A tryptophan near the end of the chain marks this site on the target, a bacterial VapC family toxin from a type II toxin-antitoxin system. Every structure here is modeled, and every effect on binding is an estimate untested by experiment.

Target: MRRPPASLERRVKVCIEANEPVAMSAVVYAEIRSGIAIAGNPQRHVESFGRLRAWLPVDDWTVEAAEAYTDICAALKPTGNLIGAMDMLIAAHALALGATLVTNNEKEFGRVPGLKVENWTK

Starting 67-residue minibinder: MISEKLKKKIIKFFKKLGLKIELDPRDFEGYSPEEIFELILVKPYEKIKDPKDRKEFLKLLEEIEKQ

Computed backbone of the complex, before any changes:
């Protein structure tokens, strides 16, 4: 049996090493970071986000997340239960990772089949 | 403030449990980044069902309070 190409082995190793137990989606990162930029990059917010980033890694959004997104669309669209577009991407990412999604928006994310949801603020 | 040594112990314990959490920090309005990190380190206790693992995690939480 041939060994896998070095580039494939490196890609698999990078994914394993980047999988920290607690992280945020790159989709969430984009929404937070863009909101700061829209507000004019106030120094307080830029610095606060920087401190958060020191402790909370970002998971890249992947093709596996895209496949999960397709499954969510197929499950929710025919029943009229679609959730917000960015929330769809966030939910898909958590499903693809086998992750629990921590959110205070339990009503929306609770519609997603198979998604484990917790609320840490109540 | 949690030491790097204690943080590593907690992260290792989470990996032992197979924990994977995607967190949206926007839901924590009013929390500082440090407060969010403390929640990340302590909230998973409710998911621990094995009494031995719960006891071990409680010891780690007590170390946090001493810092």
């Amino acid at each position: 049996m041939r060994r896998p190409p070095a580039s494939l082995e490196r890609r698999v190793k990078v994914c394993i090493e980047a999988n920290e137990p607690v992280a945020m989606s790159a989709v969430v990162y984009a929404e937070i970071r863009s909101g700061i930029a829209i507000a004019g990059n106030p120094q307080r917010h830029v610095e606060s986000f920087g401190r958060l980033r020191a402790w909370l890694p970002v998971d890249d959004w992947t093709v596996e997340a895209a496949e999960a997104y397709t499954d969510i669309c197929a499950a929710l669209k025919p029943t009229g239960n679609l959730i917000g577009a960015m929330d769809m991407l966030i939910a898909a990412h958590a499903l693809a990772l086998g992750a629990t999604l921590v959110t205070n928006n339990e009503k929306e994310f609770g519609r997603v089949p198979g998604l484990k949801v917790e609320n840490w603020t109540k | 403030m949690i030491s790097e040594k204690l943080k590593k112990k907690i992260i290792k314990f989470f990996k032992k449990l197979g924990l994977k959490i995607e967190l949206d920090p926007r839901d924590f309005e009013g929390y500082s980044p440090e407060e969010i990190f403390e929640l990340i380190l302590v909230k998973p206790y409710e998911k621990i069902k094995d009494p031995k693992d719960r006891k071990e995690f409680l010891k780690l939480l007590e170390e946090i309070e001493k810092q």

Mutations are always in the binder. Each design is made from the running best and compared with it, beginning with the starting sequence.

Problem: Is Leu23Tyr worth pursuing for binding?

Solution: No, it is predicted to bind far worse. Leu23, in the binder's strand, pairs its backbone with target Ala23 and nestles against Leu56, Val102 and Trp120. Tyrosine yields no reliable complex, suggesting that its bulky, polar-tipped ring suits this hydrophobic spot poorly.

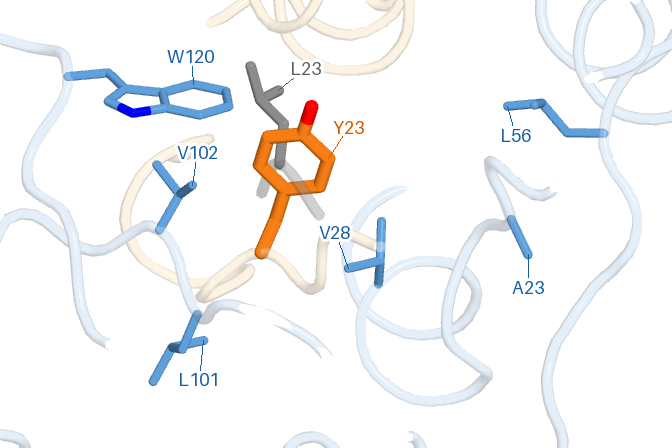
Leu23Tyr near target Leu56, Val102 and Trp120, with the old side chain gray, the new one orange and target residues blue. Dashes in these pictures mark polar contacts in a single prediction; the text follows the consensus of the predictions, so the two can differ.

Problem: Does Arg26Tyr make this a weaker binder?

Solution: Yes, far weaker in the prediction. Arg26, in the loop after the strand, touches target Ile32 and forms a salt bridge with Glu31. Tyrosine cannot supply that charge, which may explain why its placement is uncertain.

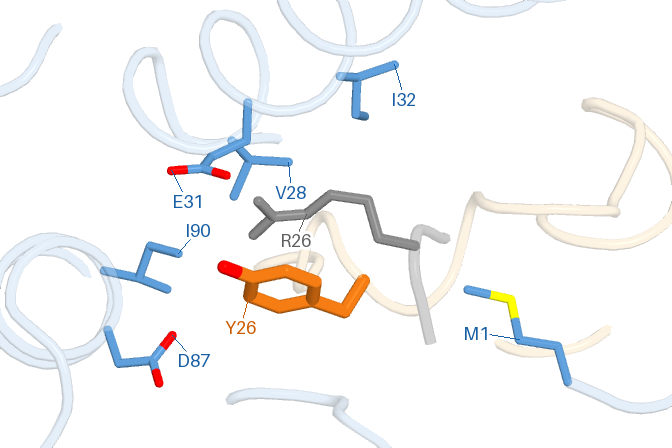
Arg26Tyr beside target Glu31 and Ile32.

Problem: Is Glu4Ile with Lys43Arg a favorable change?

Solution: It is predicted to be neutral and is not kept. Glu4, in the first helix, only grazes target Trp55, and isoleucine makes no lasting contact. In the second helix, Arg43 rests against target Trp120 as lysine does, adding a hydrogen bond to its backbone without evident benefit.

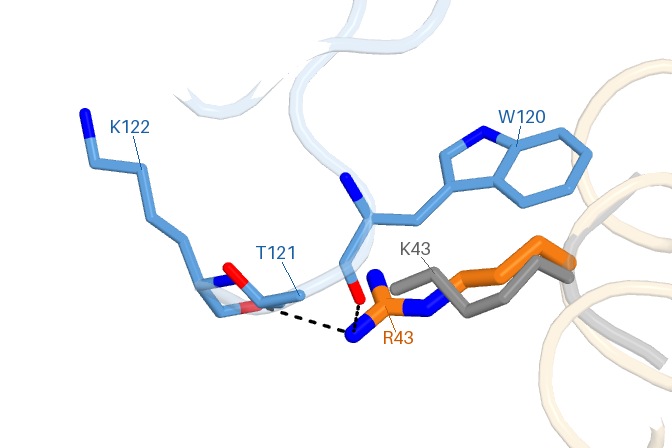
Lys43Arg beside target Trp120 and Thr121.

Problem: Does Glu22Pro with Arg26Tyr gain or lose affinity?

Solution: It loses a great deal of predicted affinity, and the pose becomes unreliable. Glu22, in the strand, makes backbone hydrogen bonds with target Thr100 and Val102. Proline lacks the amide hydrogen used in such pairing, but Arg26Tyr is damaging alone, so proline's share is unknown.

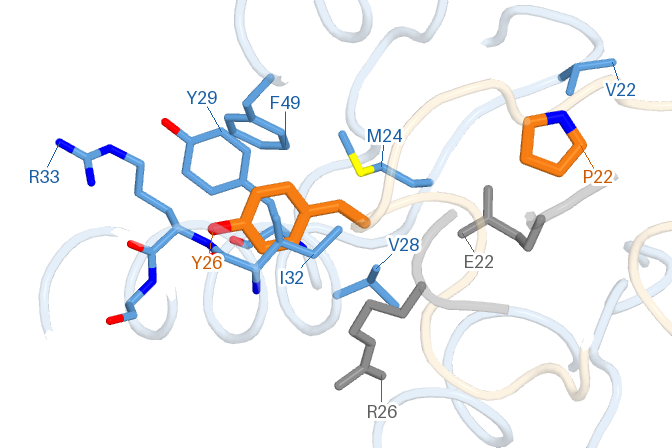
Glu22Pro and Arg26Tyr laid onto the earlier pose, with target Met24, Val28 and Ile32.

Problem: How would Glu34Ala change the interaction?

Solution: It is expected to weaken it. Glu34, in the second helix, forms a salt bridge with target Arg51. Alanine leaves the binder without a dependable position, plausibly because that attraction helps seat the helix.

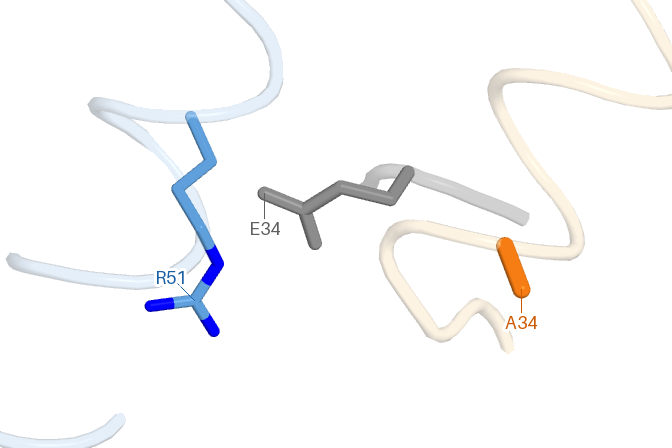
Glu34Ala beside target Arg51.

Problem: Is Glu22Trp worth pursuing?

Solution: No, its computed binding is far worse. Glu22 hydrogen-bonds to the backbone of target Ser25 and lies against Ala94, Leu97 and Ala99, near the like-charged Asp59. Tryptophan removes the charge but yields no convincing complex, perhaps because it is too large.

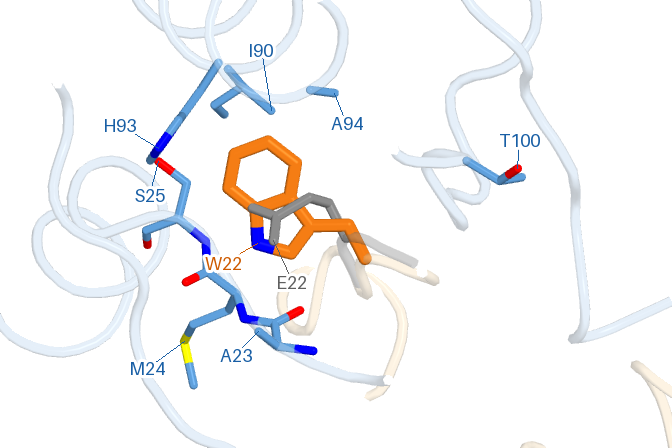
Glu22Trp among target Ser25, His93 and Ala94.

Problem: Does Arg26Lys weaken the binder?

Solution: Yes, greatly, according to the prediction. Lysine keeps the positive charge, yet no trustworthy pose emerges. Since tyrosine also fares badly, arginine's reach and broad guanidinium group probably matter for meeting target Glu31 and Ile32.

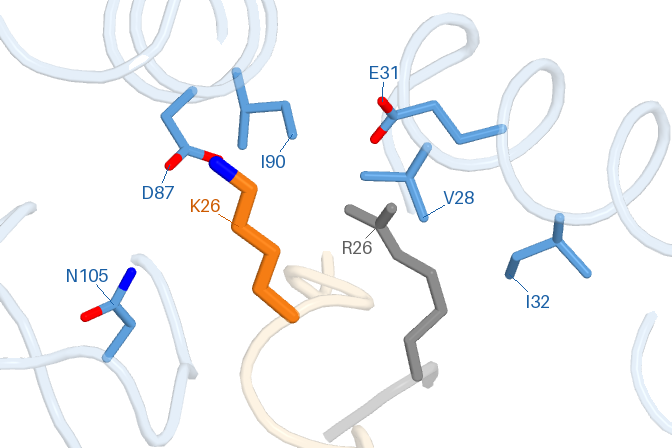
Arg26Lys laid onto the earlier pose, near target Glu31 and Ile32.

Problem: Is Lys20His with Lys43Trp favorable?

Solution: No, it is predicted to be unfavorable. Lys20, in the strand, forms a salt bridge with target Asp59 and hydrogen-bonds to the backbone of Glu20, while Lys43 touches Trp120. The new pose is uncertain. Shorter, mostly neutral histidine may give up the bridge, but either mutation could be responsible.

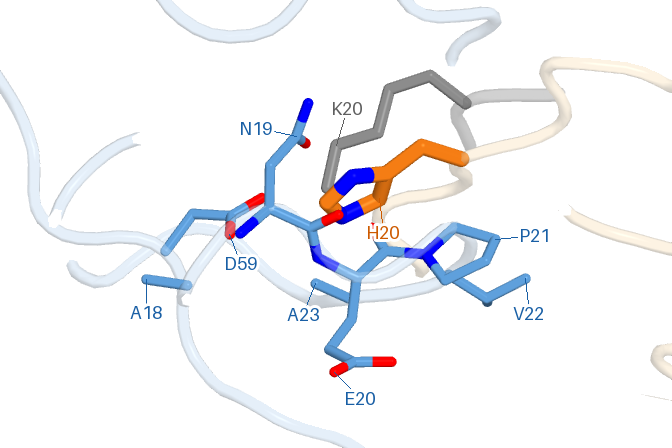
Lys20His laid onto the earlier pose, near target Glu20 and Asp59.

Problem: Does Arg26Tyr with Lys43Asp gain or lose affinity?

Solution: Predicted affinity falls sharply, with no settled pose. Tyrosine again removes the bridge to target Glu31, and aspartate reverses the charge beside Trp120. Arg26Tyr could account for the whole loss, so little is learned about position 43.

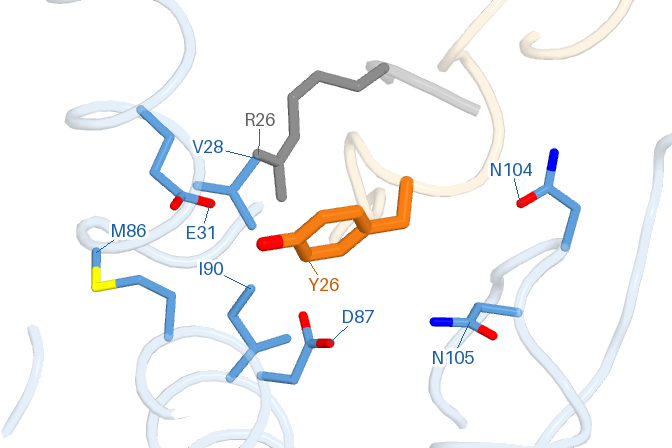
Arg26Tyr laid onto the earlier pose, near target Val28 and Glu31.

Problem: How would Glu4Ala change the interaction?

Solution: It is expected to make little difference and is not kept. Glutamate merely brushes target Trp55, and alanine, like isoleucine, has no steady partner. This position appears peripheral.

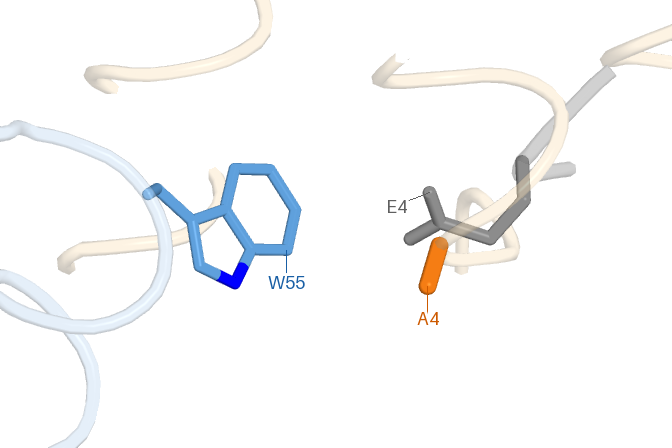
Glu4Ala near target Trp55.

Problem: Is Asp27Ser worth pursuing?

Solution: Yes, it is predicted to bind better and becomes the running best. Asp27, in the loop, hydrogen-bonds to target Thr103 and the backbone of Asn104. Serine keeps these links and bonds further with Asn104, including through its own backbone. A small hydroxyl group, able to donate and accept hydrogen bonds, seems to suit this polar corner.

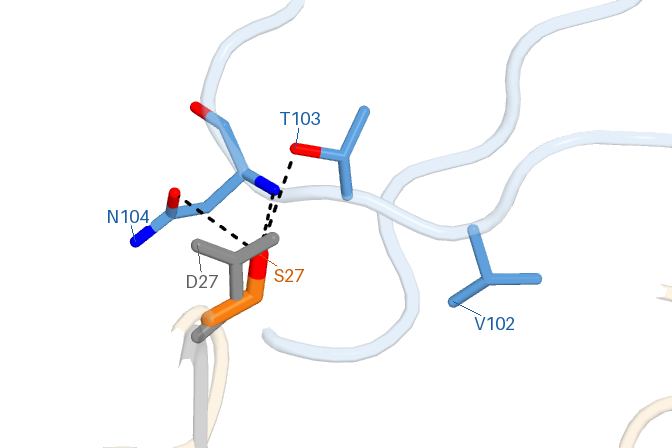
Asp27Ser beside target Thr103 and Asn104.

Problem: Does Glu22Leu with Asp24Ser weaken the binder?

Solution: Yes, the modeled binding is far weaker. Both positions lie in the strand and pair with the backbone of target Val102, and Asp24 also touches Val28. With no reliable new pose and no separate tests, this design cannot show which mutation does the harm.

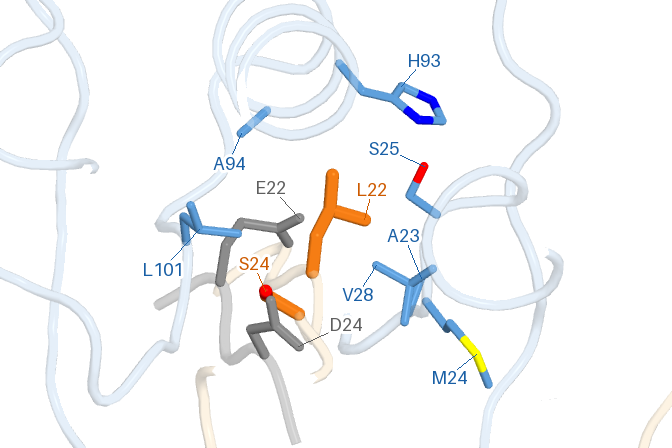
Glu22Leu and Asp24Ser near target Ser25, Val28 and Ala94.

Problem: Is Phe37Gln favorable?

Solution: No, the prediction is unfavorable. Phe37, in the second helix, lies against target Leu52 and Trp55, whereas glutamine keeps only Trp55. The salt bridge between binder Lys15 and target Glu20 also disappears. A polar amide probably covers this hydrophobic patch less well than a ring.

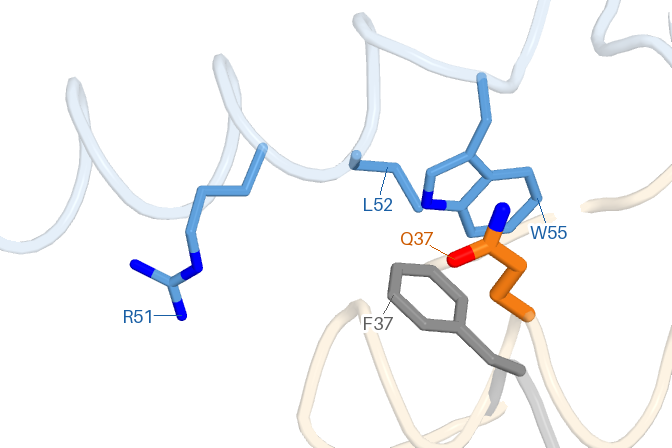
Phe37Gln beside target Leu52 and Trp55.

Problem: Does Tyr31Trp gain or lose affinity?

Solution: Neither; predicted affinity is about the same, and the mutation is not kept. Tyr31, in the loop, just skims target Thr121, and the larger ring finds no lasting contact.

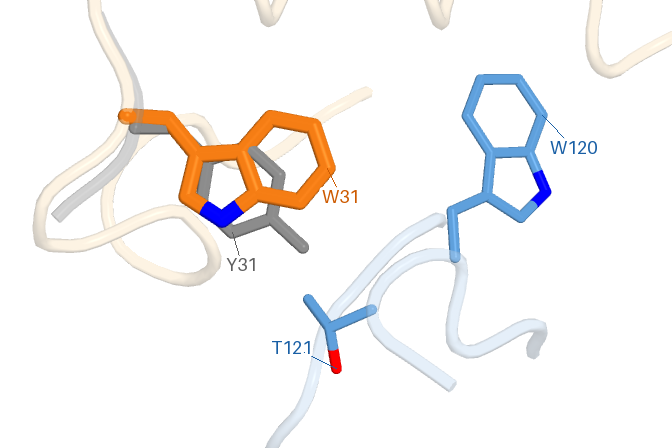
Tyr31Trp near target Trp120 and Thr121.

Problem: How would Ile11Arg with Glu22Leu change the interaction?

Solution: It is expected to strengthen it, and both mutations join Ser27 in the running best. In the first helix, Ile11 touches target Pro21, while arginine reaches Ala18 and Glu20, hydrogen-bonding to the Ala18 backbone. Binder Lys7 and Ile10 also meet Ala18, although Lys15 loses its bridge to target Glu20.

Leu22 gives up the hydrogen bond to target Ser25 but keeps the strand pairing, fits against Ala23, His93, Ala94 and Leu97, and removes the like charge near Asp59. That chemistry looks suitable, though neither mutation can be credited alone. The earlier loss with Leu22 may therefore reflect Asp24Ser or the absence of Arg11.

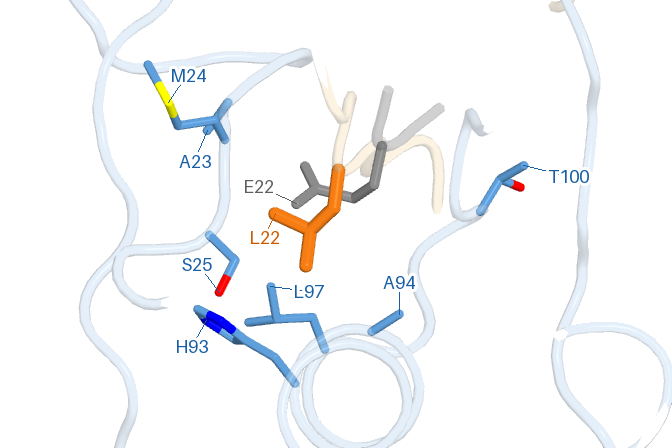
Glu22Leu among target Ala23, His93, Ala94 and Leu97.

Problem: Is Pro44Phe worth pursuing?

Solution: Yes, it is predicted to bind better and is kept. Pro44, in the second helix, touches target Pro21 and Trp120, whereas phenylalanine lies against Pro21 and Val22. Binder Phe37 gains target Leu8, and binder Phe14 trades target Glu20 for Asn19. The ring may fill hydrophobic space, and removing proline may also let the helix settle differently.

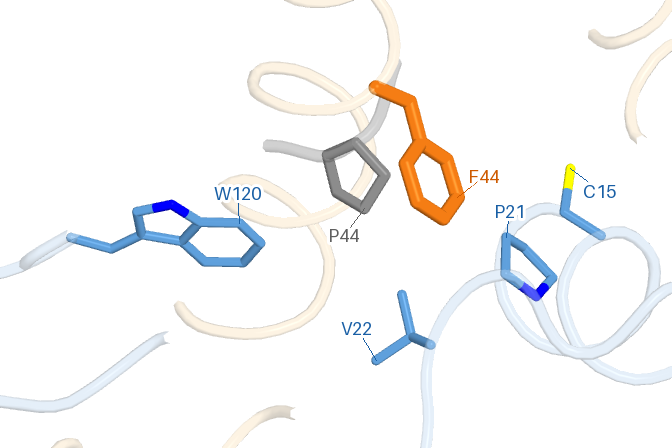
Pro44Phe near target Pro21, Val22 and Trp120.

The best design overall carries Ile11Arg, Glu22Leu, Asp27Ser and Pro44Phe. It has a confidently modeled interface and is predicted to bind far better than the start.

Final sequence: MISEKLKKKIRKFFKKLGLKILLDPRSFEGYSPEEIFELILVKFYEKIKDPKDRKEFLKLLEEIEKQ

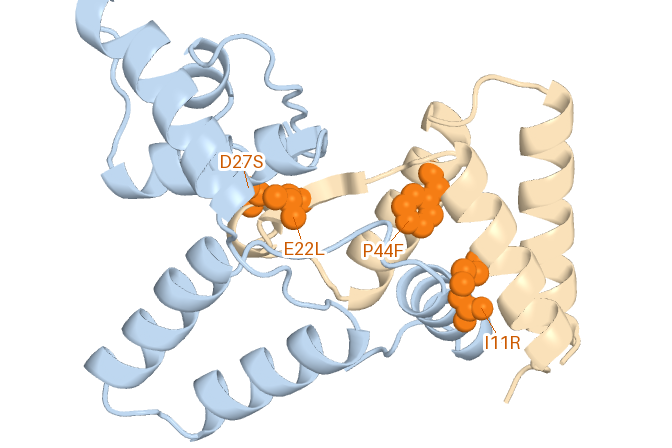
The final complex, with the target pale blue, the binder pale orange and the mutated side chains as orange spheres.

The predictions favor a binder whose strand, positions 20 to 24, pairs with the target backbone at Pro21, Ala23, Thr100 and Val102. Along it, they favor keeping Lys20 near target Asp59 and Leu23 against Trp120, with leucine at 22 when accompanied by Arg11. The following loop does best with arginine at 26, facing target Glu31, and serine at 27, facing Thr103 and Asn104.

In the second helix, the models prefer phenylalanine at 37 against target Trp55 and at 44 against Pro21 and Val22. Glu34 is worth retaining, although in the final model it meets target Pro4 and Pro5 instead of Arg51. The predictions discourage tryptophan at 22, tyrosine at 23, lysine or tyrosine at 26, alanine at 34 and glutamine at 37, while the mutations tried at the peripheral positions 4 and 31 offer little.